# Substitutions in an antibody Fv against a Streptomyces SseB family protein

The starting design is an antibody Fv modelled with both chains resting on its target, an SseB family protein from Streptomyces (possibly a single domain of it). All structures here are computed, and every effect on binding comes from a calculated interface score rather than a measurement.

Target sequence: MPLADEVAAVHEGQPNPAALIGEFRRTSVLVPLVNDSLMSAELDGIRWIYAFTDEDALSRFAAARGSEPGTEWQYVTAAGARLLDVLIPAMDGPTGVALDAGSEQGAVFPPVAGIVPDSAAVDISNAPHGGNE

Starting design: VH: QVQLVQSGAEVKKPGSSVKVSCKASGGTFVARWTHWVRQAPGQGLEWIGRINPEDGGTNYNQKFKGRATITADKSTSTAYMELSSLRSEDTAVYYCARAPEFSGTVLAYWGQGTLVTVSS VL: QIQLTQSPSSLSASVGDRVTITCSASSSWFILYWYQQKPGKAPKAWIYYAGFLRSGVPSRFSGSGSGTDYTLTISSLQPEDFATYYCQQYSNGSGTFGGGTKVEIK

Backbone model:
């Protein structure tokens, strides 16, 4: 039921996509700020907002990137649903969430139908030719 | 820009072990997962496992548990895959691939492959 | 546990043809990748998450699908598209690949 249990189930070969998405949407996560902007990365035109389940997860990621011990991190706290339903549709391009990046127990929420609103989903615009969609 | 360079081809006898290396250049993102994938001649791709070089955490395809050992050396940006108790069906090209920082599952960058031939 | 079935295993087509390749998973998961591989070369990441093209992939390629059923479509086949295409999911503690679809010149 908790988000961590649903993430673990994916890695143990028992994924429940609806439960995973639902638990993420109900969970408050930390989104770090870098120069007053949300921490993110881009690969091939998709932007990934970094989110962390707690300060320990954020600290482990920061250490892996080479941050000095004792570095204070600025972050905002938001429910997963607010990231998926409010933030992502307001972004300039396809955007997803990377939860607990670098962790064995991390997960991603790509900008696809069923995860983000249809207006922000990339996969509903890829209909085949032929006009029989 | 990440580039992955693997060790050279190897010829091994049944029952022995092989250790393939994969050196990353053009970046030292230690939080990036490194995956190992193999391809037997004329066959498809088969995932072996992955390692997070920051903490040494690993995941393995159950088929290879007990025979495959994946390790990493952060100081040289090099990952290793060792396969023991080799059999002729282990003859394959072995690839390393790296995930981007934000996701541990996307095989975005690939090494050139290492041919391992197991013959008596 | 997760099994990916690609169909067809091979096909022959002419330049200009519309080609569709399918990938069906034994259980539902939303993270699916496509890779292109040419003989003697390492695979290349090609399509991420349903239908998002990697940088440099021509716009004649598209991907779609959700749940258990996914497709890769080439709207007008070109000579450089003759290759083997693999789908992949990671949801079973491992990165499962489909068996591949070889696209050959007719």
């Amino acid at each position: 039921m908790p988000l961590a249990d649903e993430v673990a189930a994916v890695h143990e070969g028992q994924p429940n996509p609806a439960a995973l998405i639902g638990e993420f949407r109900r969970t408050s996560v930390l989104v770090p700020l870098v120069n007053d902007s949300l921490m993110s990365a881009e690969l091939d035109g998709i932007r990934w907002i970094y989110a962390f389940t707690d300060e320990d997860a954020l600290s482990r990621f920061a250490a892996a990137r080479g941050s000095e011990p004792g570095t204070e991190w600025q972050y905002v706290t938001a429910a997963g649903a607010r990231l998926l339903d409010v933030l992502i549709p307001a972004m300039d391009g396809p955007t997803g969430v990377a939860l607990d990046a670098g962790s064995e127990q991390g997960a991603v929420f790509p900008p696809v139908a069923g995860i983000v609103p249809d207006s922000a989903a990339v996969d509903i615009s890829n209909a085949p030719h032929g006009g029989n969609e | 820009q990440v580039q992955l360079v693997q060790s050279g081809a190897e010829v091994k006898k049944p029952g022995s072990s092989v250790k393939v290396s994969c050196k990353a250049s053009g970046g030292t993102f230690v939080a990036r997962w490194t995956h190992w994938v193999r391809q037997a001649p004329g066959q498809g791709l088969e995932w072996i496992g992955r390692i997070n070089p920051e903490d040494g955490g690993t995941n393995y395809n159950q088929k290879f548990k007990g025979r495959a050992t994946i390790t990493a050396d952060k100081s040289t940006s090099t990952a290793y895959m060792e396969l023991s108790s080799l059999r002729s069906e282990d003859t394959a090209v072995y690839y390393c691939a790296r995930a981007p920082e934000f996701s541990g599952t996307v095989l975005a960058y690939w090494g050139q492959g290492t041919l391992v031939t197991v013959s008596s | 546990q997760i099994q990916l079935t690609q169909s067809p295993s091979s096909l022959s087509a002419s330049v200009g043809d519309r080609v569709t390749i399918t990938c069906s998973a034994s259980s539902s998961w939303f993270i699916l990748y496509w890779y292109q591989q040419k003989p003697g070369k390492a695979p290349k990441a090609w399509i991420y998450y349903a239908g998002f093209l990697r940088s440099g992939v021509p716009s004649r390629f598209s991907g779609s699908g959700s749940g258990t059923d996914y497709t890769l479509t080439i709207s007008s086949l070109q000579p450089e598209d003759f290759a083997t295409y693999y789908c992949q999911q990671y949801s079973n503690g491992s990165g499962t690949f489909g068996g591949g679809t070889k696209v050959e010149i007719k």

Residues are numbered sequentially along each chain, without an antibody numbering scheme.

In CDR-H3, heavy-chain F102 lies against target strand residues L43, W48 and Y50, while heavy-chain E101 hydrogen-bonds to target Y50 and forms a salt bridge with R65. Heavy-chain N52 and N59 hydrogen-bond to target G102 and E104, respectively. CDR-L1 covers a nonpolar patch around target P17 and L20, and light-chain Y48, R54 and S55 surround target D44.

## Step 1: light-chain S91F

Predicted binding is weaker with light-chain S91F. The CDR-L3 serine only grazes target V10, G13 and P15, and the phenylalanine variant cannot be placed reliably. There may be too little room here for a ring. The starting design remains the parent, the best design so far.

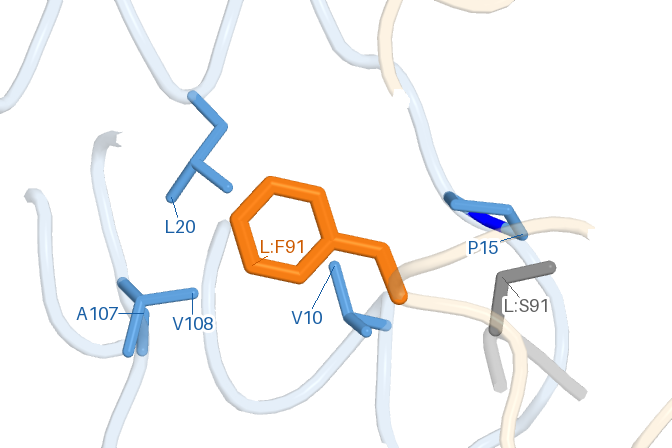
Light-chain S91F near target V10, P15, L20, A107 and V108, with the old side chain gray, the new one orange and target residues blue. Here and below, any dashes link polar atoms that lie close in one sampled model; some don't hold up in repeat predictions, and the text doesn't count them.

## Step 2: light-chain L53D

Light-chain L53D scores far below the parent. This CDR-L2 leucine makes marginal contact with target D44, and the aspartate variant has no dependable pose. A negative charge near an acidic target residue could be unfavorable, or the loop may need the leucine to hold its shape.

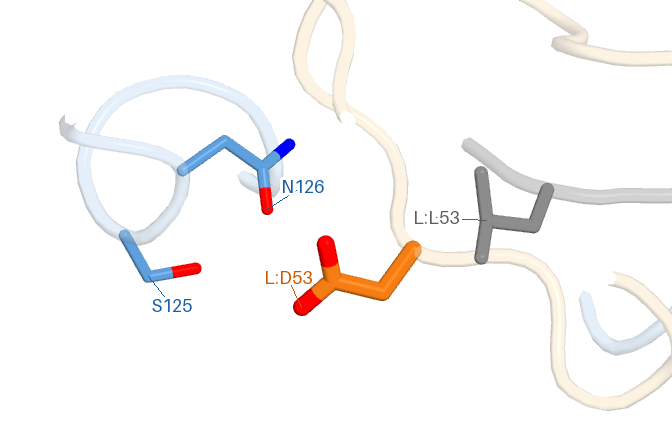
Light-chain L53D laid onto the parent's pose, with target S125 and N126.

## Step 3: light-chain S28G

Predicted affinity falls with light-chain S28G. In CDR-L1, the serine brushes target P15 and P17; with glycine, the binding geometry is uncertain. Such light contacts explain little, though glycine may make the loop too flexible.

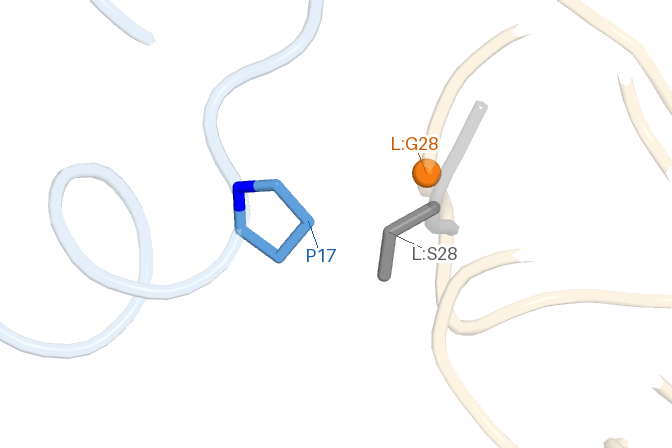
Light-chain S28G beside target P17.

## Step 4: heavy-chain S103F

Heavy-chain S103F is predicted to weaken binding greatly. The CDR-H3 serine sits just within reach of target strand residue V108, and the variant gives no trustworthy pose. Although valine is a natural partner for a nonpolar group, phenylalanine may be too bulky for this part of the interface.

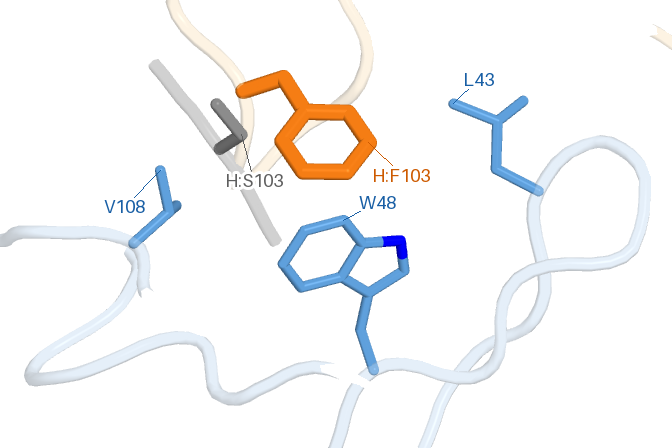
Heavy-chain S103F with target L43, W48 and V108.

## Step 5: light-chain W29I

Light-chain W29I is inferior by the score. The CDR-L1 tryptophan spreads across target V10, P15, P17 and L20, whereas the isoleucine variant cannot be positioned with confidence. In this parent, a smaller side chain probably gives up nonpolar coverage with nothing to compensate.

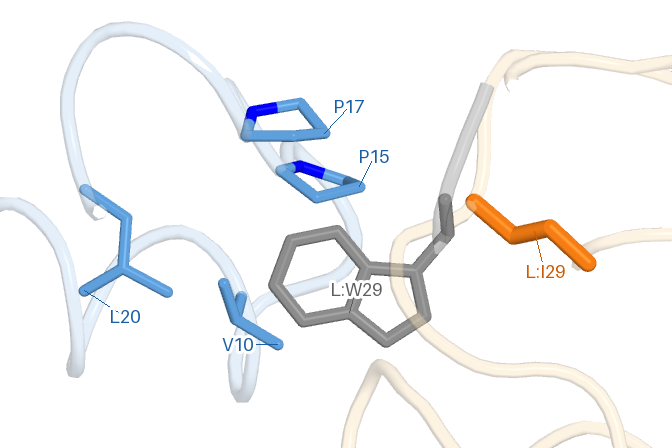
Light-chain W29I with target V10, P15, P17 and L20.

## Step 6: heavy-chain E101D and F102Y, light-chain F30Y

With heavy-chain E101D and F102Y plus light-chain F30Y, predicted affinity falls sharply. In the parent, the glutamate reaches target Y50, F61 and R65, and heavy-chain F102 meets target L43, W48 and Y50. Light-chain F30 contacts target P17, L20, I21, P110 and I115.

The variant has no reliable pose. Aspartate shortens the reach of the charge, and each tyrosine brings a hydroxyl into largely nonpolar surroundings, but the loss cannot be assigned to any one substitution.

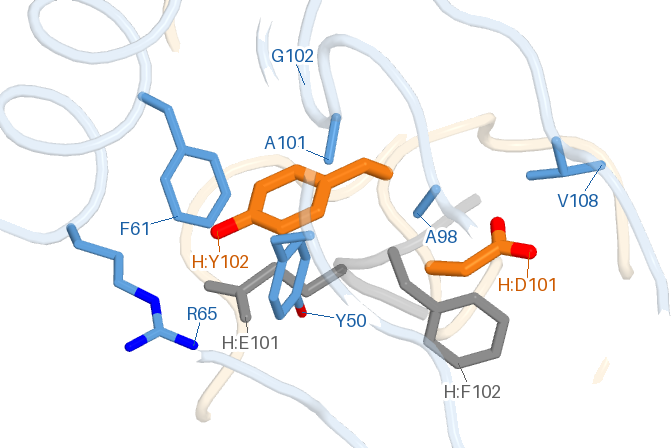
Heavy-chain F102Y and E101D laid onto the parent's pose, with target residues including Y50, F61, R65 and V108.

## Step 7: heavy-chain V30L

Heavy-chain V30L scores above the starting design and becomes the parent. At this CDR-H1 position, valine and leucine both just skim target helix residue A64. Elsewhere, light-chain F52 loses contact with target P94. The contacts do not explain the gain.

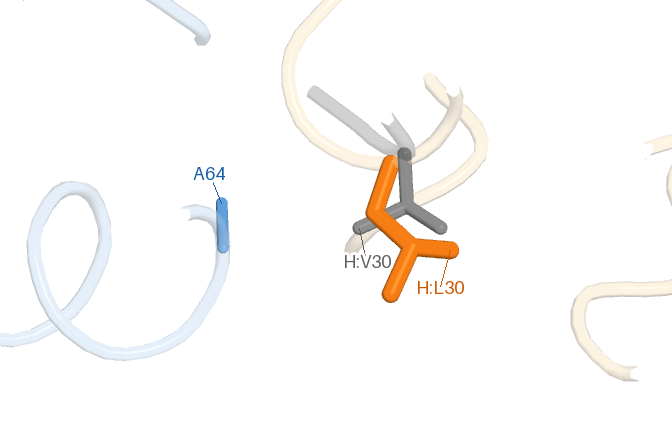
Heavy-chain V30L beside target A64.

## Step 8: light-chain I31Y

Predicted binding is much weaker with light-chain I31Y, so the parent stands. The CDR-L1 isoleucine rests against target V108. Tyrosine keeps that contact, hydrogen-bonds to the V108 backbone and reaches target P110. These additions look favorable and leave the loss unexplained; perhaps the larger ring is hard to accommodate in this parent.

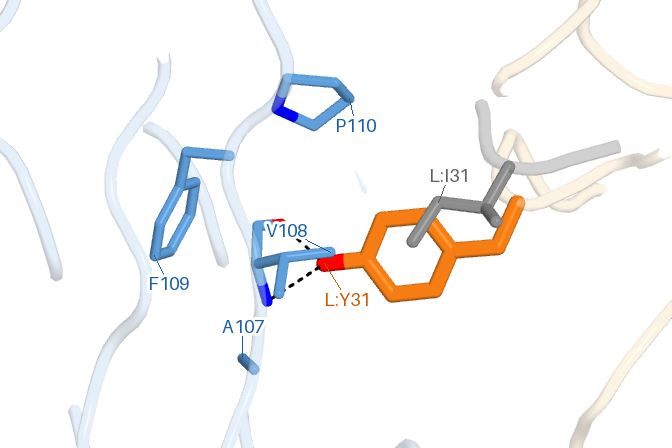
Light-chain I31Y with target A107, V108, F109 and P110.

## Step 9: light-chain G51R

By the score, light-chain G51R is far inferior to the parent. The CDR-L2 glycine has only a glancing contact with target D123, and the variant's placement is uncertain. An acidic neighbor could suit arginine, but in this parent the long side chain may lack a workable approach.

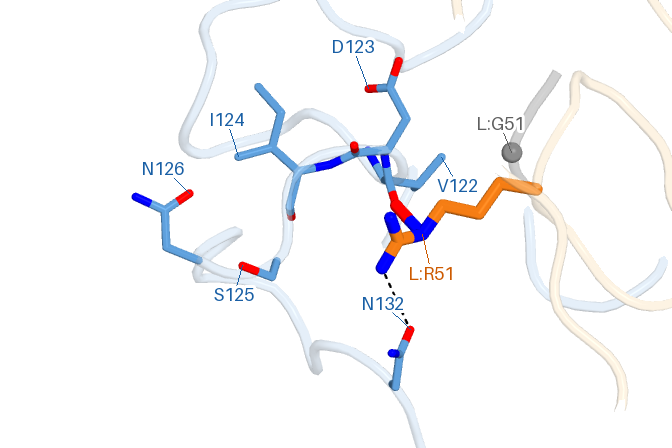
Light-chain G51R with target V122, D123, I124, S125, N126 and N132.

## Step 10: heavy-chain V106F, light-chain W29I and I31Y

Predicted affinity rises when heavy-chain V106F is combined with light-chain W29I and I31Y, and all three carry forward. In CDR-H3, the valine has no consistent target contact, while the phenylalanine just reaches target L43. Light-chain I29 retains only a faint contact with target P15 from the tryptophan's broad patch. Light-chain Y31 stays against target V108 and adds a hydrogen bond to its backbone.

The pose also shifts. Light-chain Y49 trades target I46 for V108, light-chain F52 gains target P110 and P111, and light-chain F30 leaves target P110 and I115.

Both light-chain substitutions score below their parents when made alone, so their effects appear to depend on context, possibly through this new seating. Heavy-chain V106F is not tested alone and cannot take the credit.

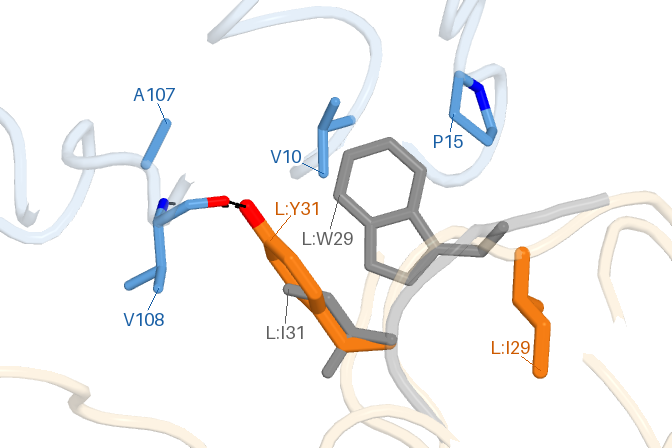
Light-chain W29I and I31Y with target V10, P15, A107 and V108, the old binder laid onto the new pose.

## Step 11: heavy-chain A31T

Heavy-chain A31T is predicted to strengthen binding and joins the parent. The CDR-H1 alanine contacts only target A64, whereas threonine also meets F61 and R65. Its modestly larger, branched side chain seems to fill the space along this helix more completely.

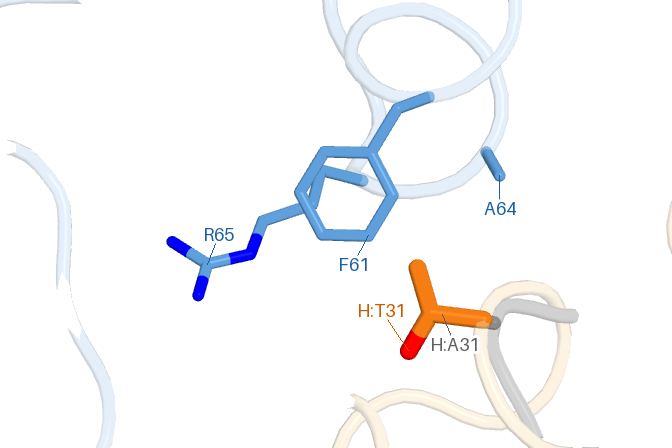
Heavy-chain A31T with target F61, A64 and R65.

## Step 12: light-chain R54K

Light-chain R54K scores far below the parent and is dropped. Both side chains at this CDR-L2 position lie against target D44 and form a salt bridge with it. Elsewhere, light-chain F30 loses target V10 and P15, and light-chain Y48 loses target L43. Charge alone appears insufficient: arginine's broad, flat guanidinium group may support a geometry on which other contacts depend.

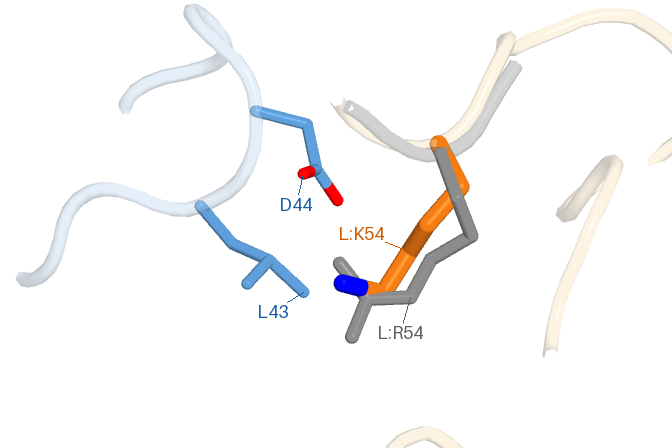
Light-chain R54K beside target L43 and D44.

## Step 13: heavy-chain T31A, N52D and E54A

Together, heavy-chain T31A, N52D and E54A make predicted binding weaker. Alanine at heavy-chain position 31 keeps target A64 but gives up F61 and R65. In CDR-H2, aspartate loses the asparagine's hydrogen bond to the target G102 backbone, and shortening the glutamate leaves little contact with target A64.

Heavy-chain E101 also loses its packing against target Y50 and F61, and light-chain F52 parts from target W48. Aspartate lacks asparagine's amide donor, which could matter, but the individual effects are not separated.

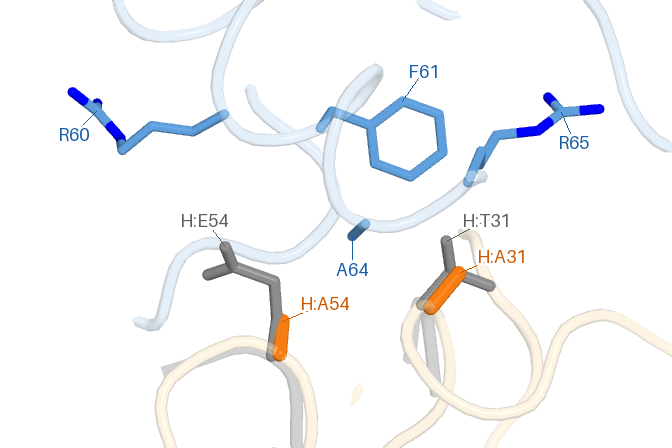
Heavy-chain T31A and E54A with target R60, F61, A64 and R65.

## Step 14: heavy-chain T31A and E54A, light-chain F30Y

Heavy-chain T31A and E54A with light-chain F30Y score about level with the parent, which is retained. The alanines again reduce contact with target F61, A64 and R65, while tyrosine covers target V10, P15, P17 and L20 just as phenylalanine does. Heavy-chain T28 gains contact with target R65, and heavy-chain E101 loses packing against target Y50.

Comparison with step 13 suggests that heavy-chain N52D is costly, although light-chain F30Y could instead be offsetting a penalty from the alanines.

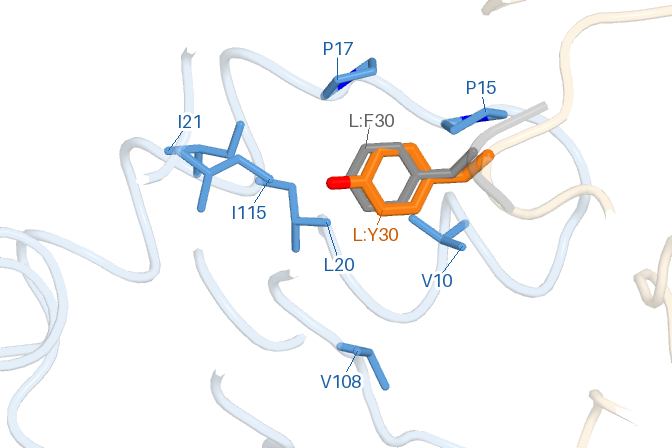
Light-chain F30Y with target residues including V10, P15, P17 and L20.

## Step 15: light-chain G51R

On the current parent, light-chain G51R makes predicted binding stronger and is kept. Glycine has no persistent target contact here, while arginine lies against target loop residues V112 and D123 and forms a salt bridge with the latter. Light-chain Y31 gains target V10, and light-chain F52 loses target W48.

The same substitution scores far below its parent in step 9. The intervening shift in pose plausibly gives arginine a route to the aspartate.

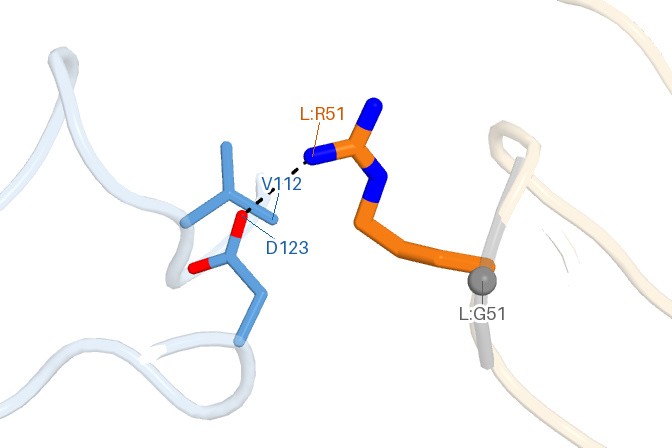
Light-chain G51R with target V112 and D123.

## The final design

The step 15 variant is the best of the series and scores far above the start, with a confidently predicted interface. It carries heavy-chain V30L, A31T and V106F, and light-chain W29I, I31Y and G51R.

Final design: VH: QVQLVQSGAEVKKPGSSVKVSCKASGGTFLTRWTHWVRQAPGQGLEWIGRINPEDGGTNYNQKFKGRATITADKSTSTAYMELSSLRSEDTAVYYCARAPEFSGTFLAYWGQGTLVTVSS VL: QIQLTQSPSSLSASVGDRVTITCSASSSIFYLYWYQQKPGKAPKAWIYYARFLRSGVPSRFSGSGSGTDYTLTISSLQPEDFATYYCQQYSNGSGTFGGGTKVEIK

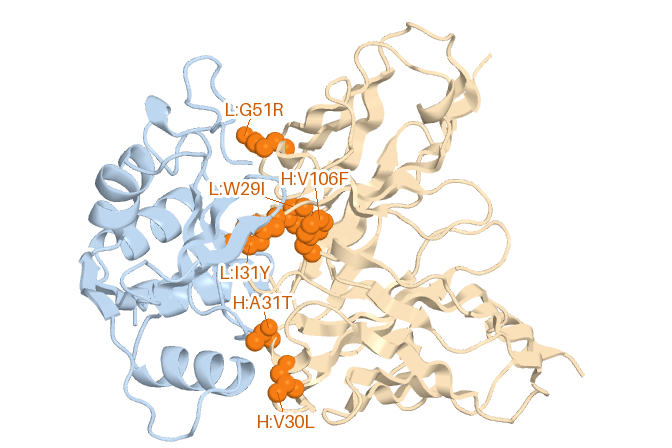
The whole final complex, with the target pale blue, the binder pale orange and side chains that differ from the start as orange spheres.

## What this target wants from a binder

The predictions favor aromatic side chains across the target's nonpolar surface. Heavy-chain F102 covers target L43, W48 and Y50, and light-chain F30 covers the target patch of V10, P15, P17 and L20. Light-chain Y31, Y49 and F52 together span target V108, P110, P111 and V112.

Around these, the favored design has specific polar partners: light-chain Y48, R54 and S55 for target D44, light-chain R51 for target D123, and heavy-chain E101 for target Y50 and R65. The amides of heavy-chain N52 and N59 engage target G102 and E104. Beside the target helix bearing A64, the predictions prefer leucine at heavy-chain position 30 and threonine at 31.

In the parents tested, they disfavor phenylalanine at light-chain 91 or heavy-chain 103, aspartate at light-chain 53, glycine at light-chain 28 and lysine at light-chain 54. Light-chain I29, Y31 and R51 appear in higher-scoring designs only with the shifted pose, so each is best judged together with its neighbors and the way the Fv sits.